Engineer: The target is nitrite reductase from Paenibacillaceae, possibly a single domain of it: MESNTITSRIRIADLNEIDRRGARTVRIHNAEIAVFRLSDGSVRALENRCPHKGGRLSEGMICGSVVHCPLHDWKVDLSTGQVQEPDTGCVTTYPTEIDSESGAVYIVI

The starting design is a 69-residue minibinder: DAELEALYNAIMEQAEYGGNPGSRRFKRALRFAERMERRLRRRDPKSRYYRRFRRLYRRLERRYRRELQ

In silico complex, binder last:
Amino acid sequence: MESNTITSRIRIADLNEIDRRGARTVRIHNAEIAVFRLSDGSVRALENRCPHKGGRLSEGMICGSVVHCPLHDWKVDLSTGQVQEPDTGCVTTYPTEIDSESGAVYIVI
Amino acid sequence: DAELEALYNAIMEQAEYGGNPGSRRFKRALRFAERMERRLRRRDPKSRYYRRFRRLYRRLERRYRRELQ
Repeated sequence: MESNTITSRIRIADLNEIDRRGARTVRIHNAEIAVFRLSDGSVRALENRCPHKGGRLSEGMICGSVVHCPLHDWKVDLSTGQVQEPDTGCVTTYPTEIDSESGAVYIVI
Repeated sequence: DAELEALYNAIMEQAEYGGNPGSRRFKRALRFAERMERRLRRRDPKSRYYRRFRRLYRRLERRYRRELQ
């Protein structure tokens, strides 16, 4: 049985490189991932594609715990990847880790 | 409408925090303000939110144009 459970921690940024209520993008393997920094300093990583029409979520507007897609204003929950009602769908989320001492941000894939 | 209020405040904060109208944060705020003004103009032109987003968009657009000229 081939293991898809092998994971790695990939350093993608320093925390201070991601403005609060801002985002940046990274490409890991074949995935484009949007990395958001929320107002409380926490980081969330999501597939950078809205399930509706593929809007780039990194270009969206962070509003509390959601991001508004720039194309049709669909709201995606930054913790769960779920699209909020009345719309439907989801995007892949990725675990993140922050080294509090160095400020390094990692994505676990 | 709590959703529109939250979005309005987020746009205002992005524009304010971005400082320089040439910044990425400011341009994002300007883009969203424009989209909301156009959407509300079509769907609900008599609402106070249309008027609020229109004023916001015009204010940000003027700042952007002055900074680049």

Where do they meet?

Analyst: The binder's first two helices cover a patch formed by the target's Met61, His68 and Pro70. Around it lie the charged target residues Asp19, Arg21, Glu59, Asp73 and Lys75. Every structure and outcome discussed here is a computed prediction, not a measurement.

Engineer: What comes of valine in place of the binder's Ala10, with methionine in place of Arg35?

Analyst: The pair is predicted to boost binding, making this mutant the current lead. On helix 1, Val10 keeps alanine's contact with target Met61 and also reaches Cys63. On helix 2, Met35 trades a hydrogen bond to the backbone of target Pro70 for packing against Pro70 and Asp73. Added nonpolar contact probably helps, though neither substitution can take sole credit.

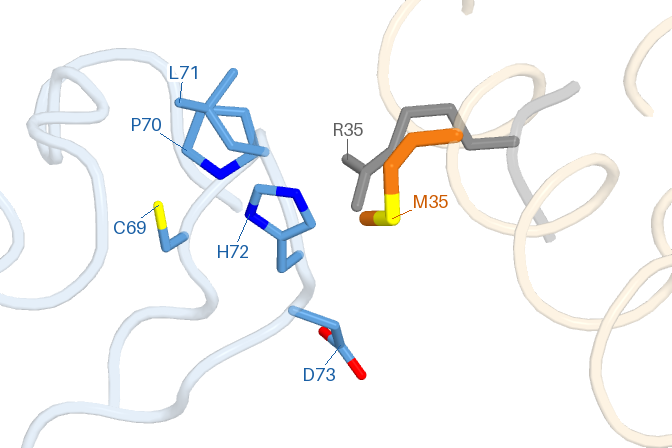
Methionine (orange) in place of Arg35 (gray), with target residues Cys69 through Asp73 in blue. In every panel, a dashed line is a polar contact in that particular model; the text counts only contacts that most of the models share.

Engineer: Building on that, what about glutamate in place of Ala6?

Analyst: It is a better predicted binder and becomes the current lead. Ala6 has no lasting contact, whereas the longer glutamate reaches from helix 1 to target Cys63, which may extend the packed surface. Binder Arg24 also gains a salt bridge to target Glu59.

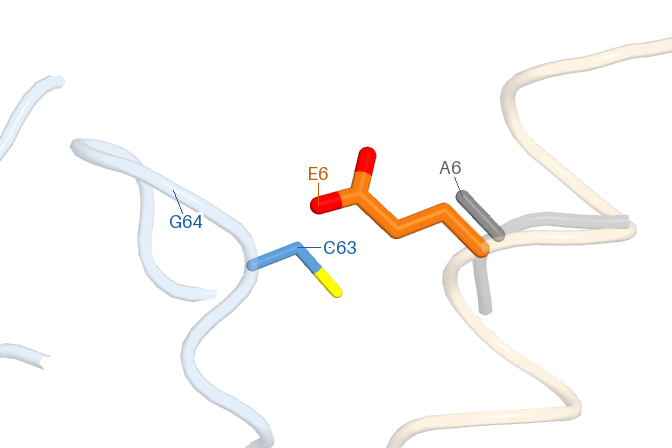
Glutamate in place of Ala6, beside target Cys63 and Gly64.

Engineer: And phenylalanine in place of Leu7, with histidine in place of Tyr8?

Analyst: Together they are predicted to weaken binding. Phe7 meets the same target residues as leucine, Met61, Cys63 and His68, while position 8 stays out of steady contact. Some contacts shift nearby, with binder Glu3 leaving target Lys75 and binder Val10 leaving target Arg21. Neither substitution is kept.

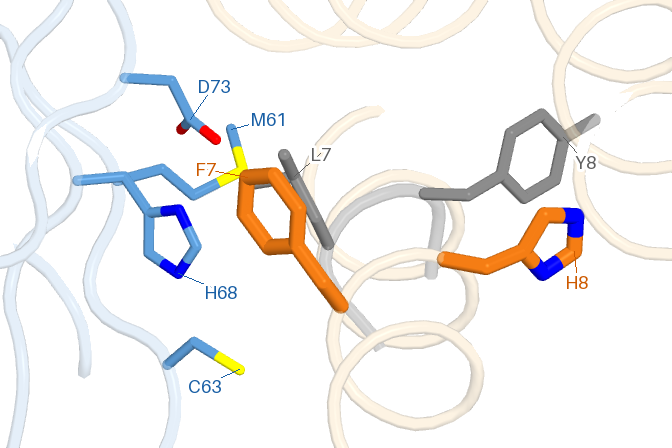
Phenylalanine in place of Leu7 and histidine in place of Tyr8, with target Met61, Cys63 and His68.

Engineer: What does proline in place of Gly19 do?

Analyst: It is predicted to diminish binding, so glycine stays. Neither residue at this loop position engages the target, and the contacts offer no explanation. Proline may restrict a turn that needs glycine's flexibility.

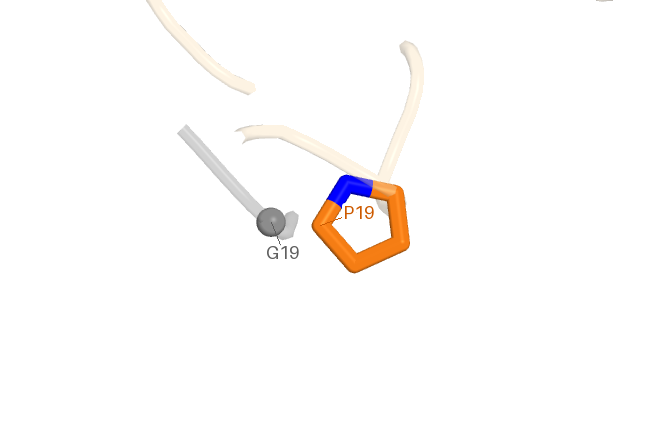
Proline in place of Gly19, with no target residue near enough to show.

Engineer: How about phenylalanine in place of Leu7 by itself?

Analyst: This mutant is a poorer predicted binder, and the current lead stands. The ring keeps leucine's partners, but binder Ile11 loses target Met61, and binder Arg24 and Arg25 lose contacts with target Glu59 and Asp19. Although other contacts form, the extra bulk may unsettle its neighbors in this sequence.

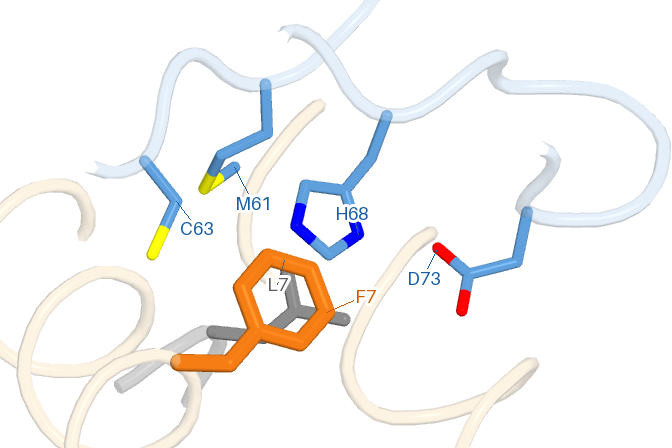
Phenylalanine in place of Leu7, near target Met61, Cys63 and His68.

Engineer: Suppose there is arginine in place of Glu6, alanine in place of Val10 and arginine in place of Met35.

Analyst: That is predicted to weaken binding greatly, and it is set aside. Arg6 only grazes target Cys63, and Ala10 holds target Met61 but gives up Arg21 and Cys63. Where Met35 lies along target Pro70, Leu71, His72 and Asp73, arginine engages only Pro70. Packing thins at all three positions, so the cost may be shared.

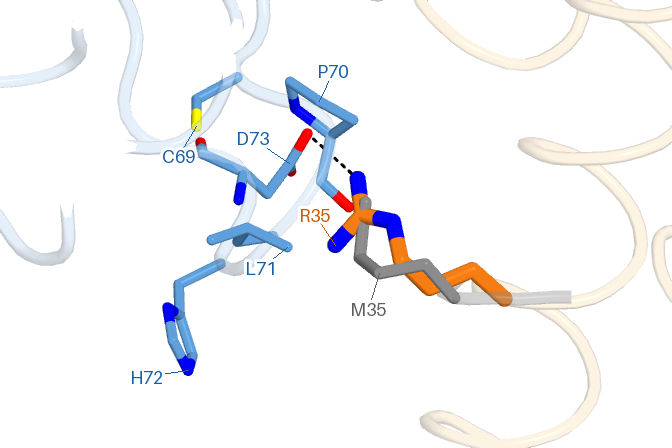
Arginine in place of Met35, alongside target Cys69 through Asp73.

Engineer: What happens with glutamate in place of Arg43?

Analyst: It gives a far poorer predicted binder, so arginine remains. Neither side chain makes steady target contact from this spot on helix 2. Elsewhere, binder Arg39 exchanges a hydrogen bond to the backbone of target His72 for a salt bridge to Asp73, and binder Arg24 loses target Glu59. These shifts hardly explain so large a drop, though the charge reversal might act indirectly.

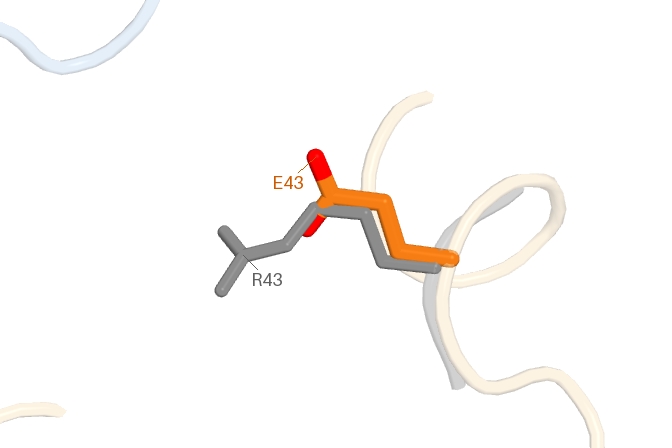
Glutamate in place of Arg43, with no target residue within drawing range.

Engineer: Take glutamate in place of Gln14, lysine in place of Arg39 and tyrosine in place of Glu67.

Analyst: The combination is predicted to strengthen binding and becomes the current lead. Glu14 settles against target Arg21 and Met61, which glutamine only brushes, and its charge plausibly suits that arginine. Lys39 gives up the hydrogen bond to target His72 but forms a salt bridge with Asp73, despite the nearby positive charge of target Lys75. Binder Arg25 and Arg28 gain hydrogen bonds to the target backbone at Arg20 and Arg21. Position 67, on helix 3, has no steady contact either way. The three contributions cannot be separated.

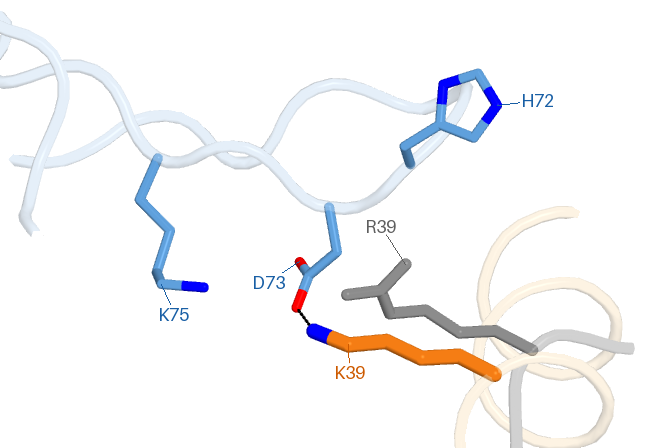
Lysine in place of Arg39, with target His72, Asp73 and Lys75.

Engineer: And alanine in place of Glu3?

Analyst: Predicted binding is essentially unchanged, and the current lead keeps Glu3. Alanine loses the contact with target Lys75, which suggests that this contact matters little.

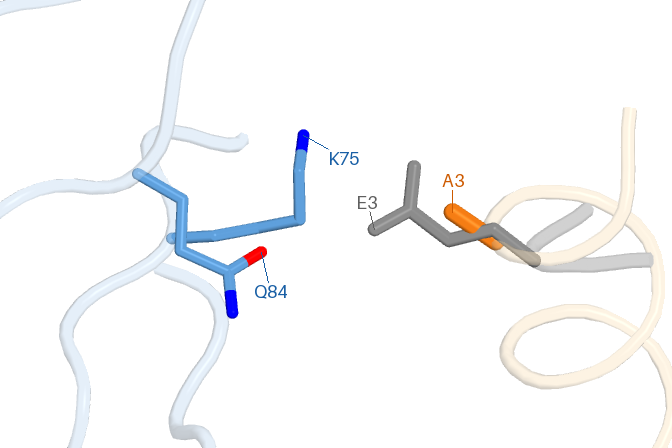
Alanine in place of Glu3, near target Lys75 and Gln84.

Engineer: What about aspartate in place of Glu13, glutamine in place of Glu14 and arginine in place of Met35?

Analyst: They are predicted to diminish binding sharply and are dropped. In the current lead, Glu13 forms a salt bridge with target Arg21, Glu14 rests on target Arg21 and Met61, and Met35 meets target Asp73. The mutant cannot be placed reliably on the target, so its contacts are unknown. Disturbing both sides of the site at once may be too much.

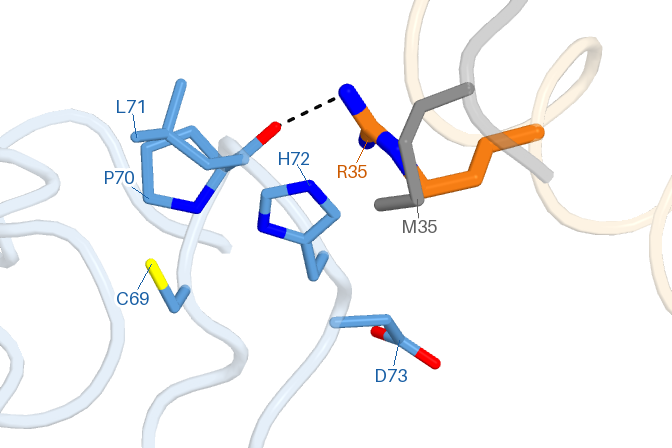
Arginine in place of Met35, shown with target Pro70, His72 and Asp73.

Engineer: How does a mutant fare with alanine in place of Glu3, phenylalanine in place of Leu7 and aspartate in place of Glu13?

Analyst: Its predicted binding is about the same, so nothing carries forward. Phe7 adds target Cys63 to the Met61 and His68 that leucine now touches. Ala3 loses target Lys75, and the shorter Asp13 loses the salt bridge to target Arg21. Gains and losses may cancel.

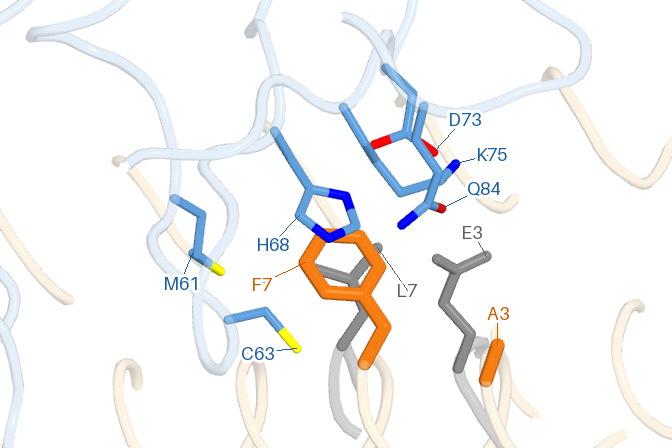
Phenylalanine in place of Leu7 and alanine in place of Glu3, with target Met61, Cys63, His68 and Lys75.

Engineer: What follows from arginine in place of Tyr17?

Analyst: Predicted binding holds roughly level, and Tyr17 stays. The tyrosine, on helix 1, skims target Asp19. Arginine makes a hydrogen bond to the backbone of target Arg20 but brings positive charge close to target Arg21, perhaps offsetting the benefit.

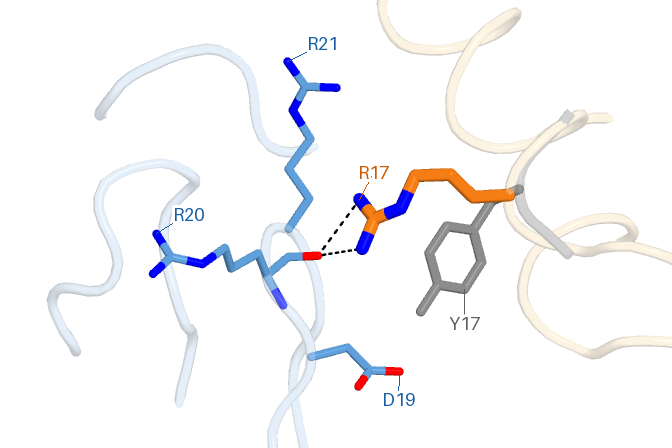
Arginine in place of Tyr17, beside target Asp19, Arg20 and Arg21.

Engineer: And methionine in place of Glu6, with serine in place of Phe32?

Analyst: This is a much poorer predicted binder and is not kept. In the current lead, Glu6 touches target Cys63, while Phe32 spreads from helix 2 across target Gly60, Met61, His68, Cys69 and Pro70. No dependable arrangement emerges for the mutant. A small, polar serine is unlikely to fill the ring's space, although the change at position 6 may also contribute.

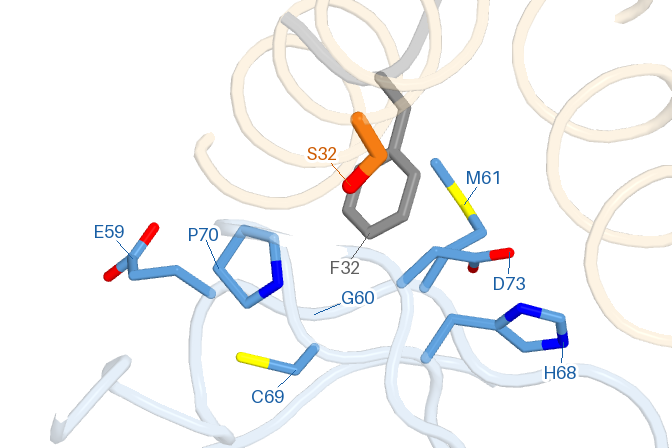
Serine in place of Phe32, laid onto the earlier design's pose, with target Gly60, Met61, His68 and Pro70.

Engineer: What of leucine in place of Ile11, with tyrosine in place of Arg28?

Analyst: The pair is predicted to weaken binding severely, leaving the current lead as it is. Ile11 lightly touches target Met61, and Arg28 lies against target Glu59 and Met61 while hydrogen bonding to the backbone of Arg21. Tyrosine may be unable to match that flexible, charged reach, but the mutant's placement is uncertain and neither substitution is isolated.

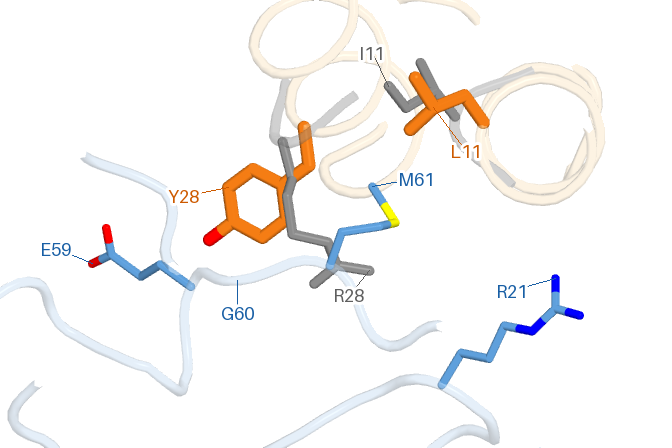
Tyrosine in place of Arg28 and leucine in place of Ile11, with target Arg21, Glu59 and Met61.

Engineer: Consider arginine in place of Glu6, alanine in place of Val10 and glutamine in place of Glu14.

Analyst: These are predicted to diminish binding, and none is retained. Arg6 scarcely reaches target Cys63, and Ala10 loses target Arg21 and Cys63. Gln14 keeps target Met61 and hydrogen bonds to the backbone of Arg21, while binder Arg28 loses its own bond there. Sparser packing along helix 1 is a plausible cause.

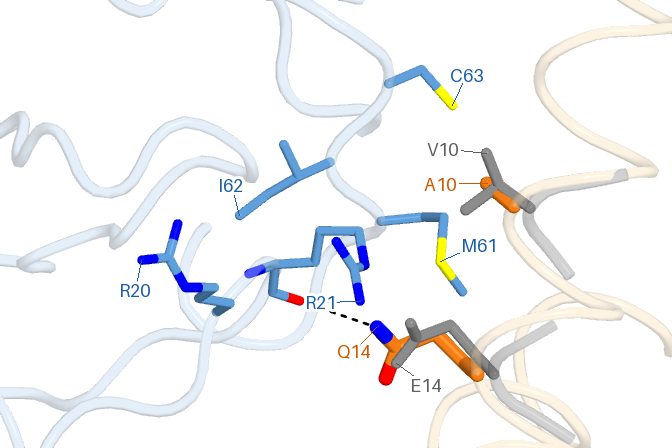
Alanine in place of Val10 and glutamine in place of Glu14, near target Arg21, Met61 and Cys63.

Engineer: How about lysine in place of Tyr17, with serine in place of Met35?

Analyst: The mutant is a far poorer predicted binder and is discarded. Lys17 puts positive charge near target Arg21, and the short Ser35 loses methionine's contact with target Asp73. Binder Leu7 and Arg28 also come away from target Met61, so repulsion and lost packing could both be involved.

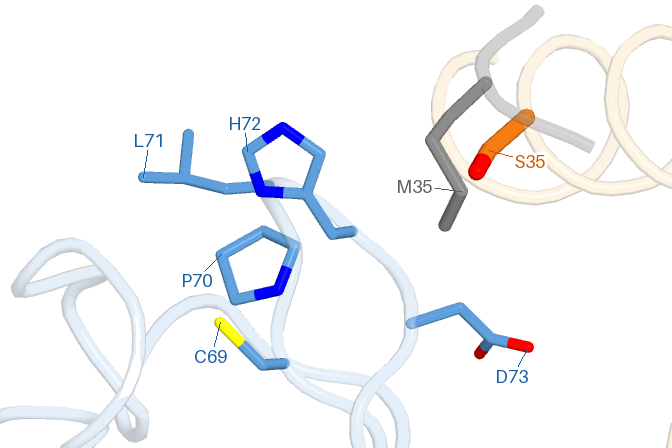
Serine in place of Met35, with target Cys69 through Asp73.

Engineer: And phenylalanine in place of Leu7, with alanine in place of Tyr50?

Analyst: That pair is predicted to boost binding and becomes the current lead. Phe7 adds target Cys63 to Met61 and His68, and binder Ile11 packs against target Met61, though binder Glu3 and Arg28 each lose a contact. Position 50, on helix 3, has no steady target contact before or after. Since phenylalanine alone is unfavorable in an earlier lead, the gain may depend on Ala50 or on the substitutions adopted in between.

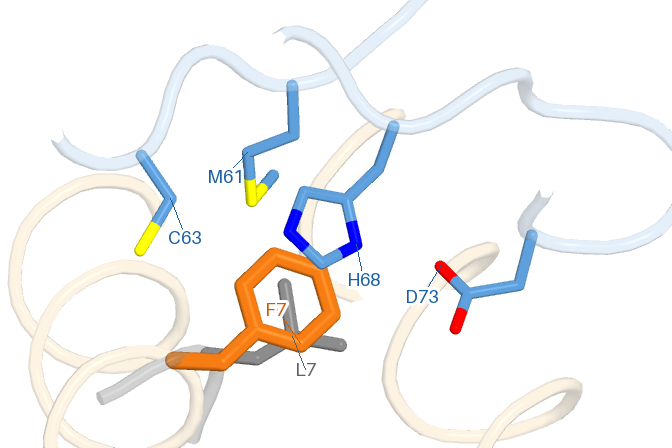
Phenylalanine in place of Leu7, with target Met61, Cys63, His68 and Asp73.

Engineer: Which design is best overall?

Analyst: That one, a far better predicted binder than the start. It carries Glu6, Phe7, Val10, Glu14, Met35, Lys39, Ala50 and Tyr67: DAELEEFYNVIMEEAEYGGNPGSRRFKRALRFAEMMERKLRRRDPKSRYARRFRRLYRRLERRYRRYLQ

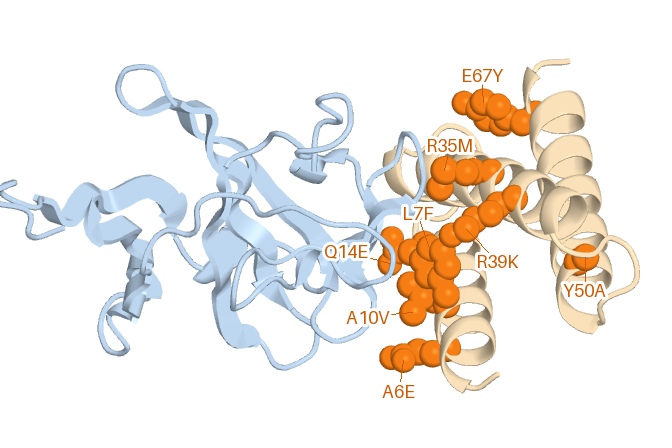
The whole final complex, with the target pale blue, the binder pale orange and side chains that differ from the start as orange spheres.

Engineer: So what does this target want from a binder?

Analyst: The predictions favor a well-packed center over target Met61, Cys63, His68 and Pro70. On the binder, that means an aromatic ring at 32, valine at 10, isoleucine at 11 and the reach of glutamate at 6. Position 7 suits leucine or phenylalanine depending on the surrounding sequence, and 35 suits a long, nonpolar methionine beside target His72 and Asp73.

At the rim they favor complementary charges: binder Glu13 and Glu14 near target Arg21, binder Arg25 at target Asp19, and binder Lys39 at target Asp73, with binder Arg28 lying over target Met61. Much of this rests on grouped substitutions or on contacts alone. With that caution, the predictions argue against small side chains at 10, 32 and 35, arginine at 6 or 35, and tyrosine at 28. Single substitutions also warn against proline at 19 and glutamate at 43, even though neither position steadily touches the target.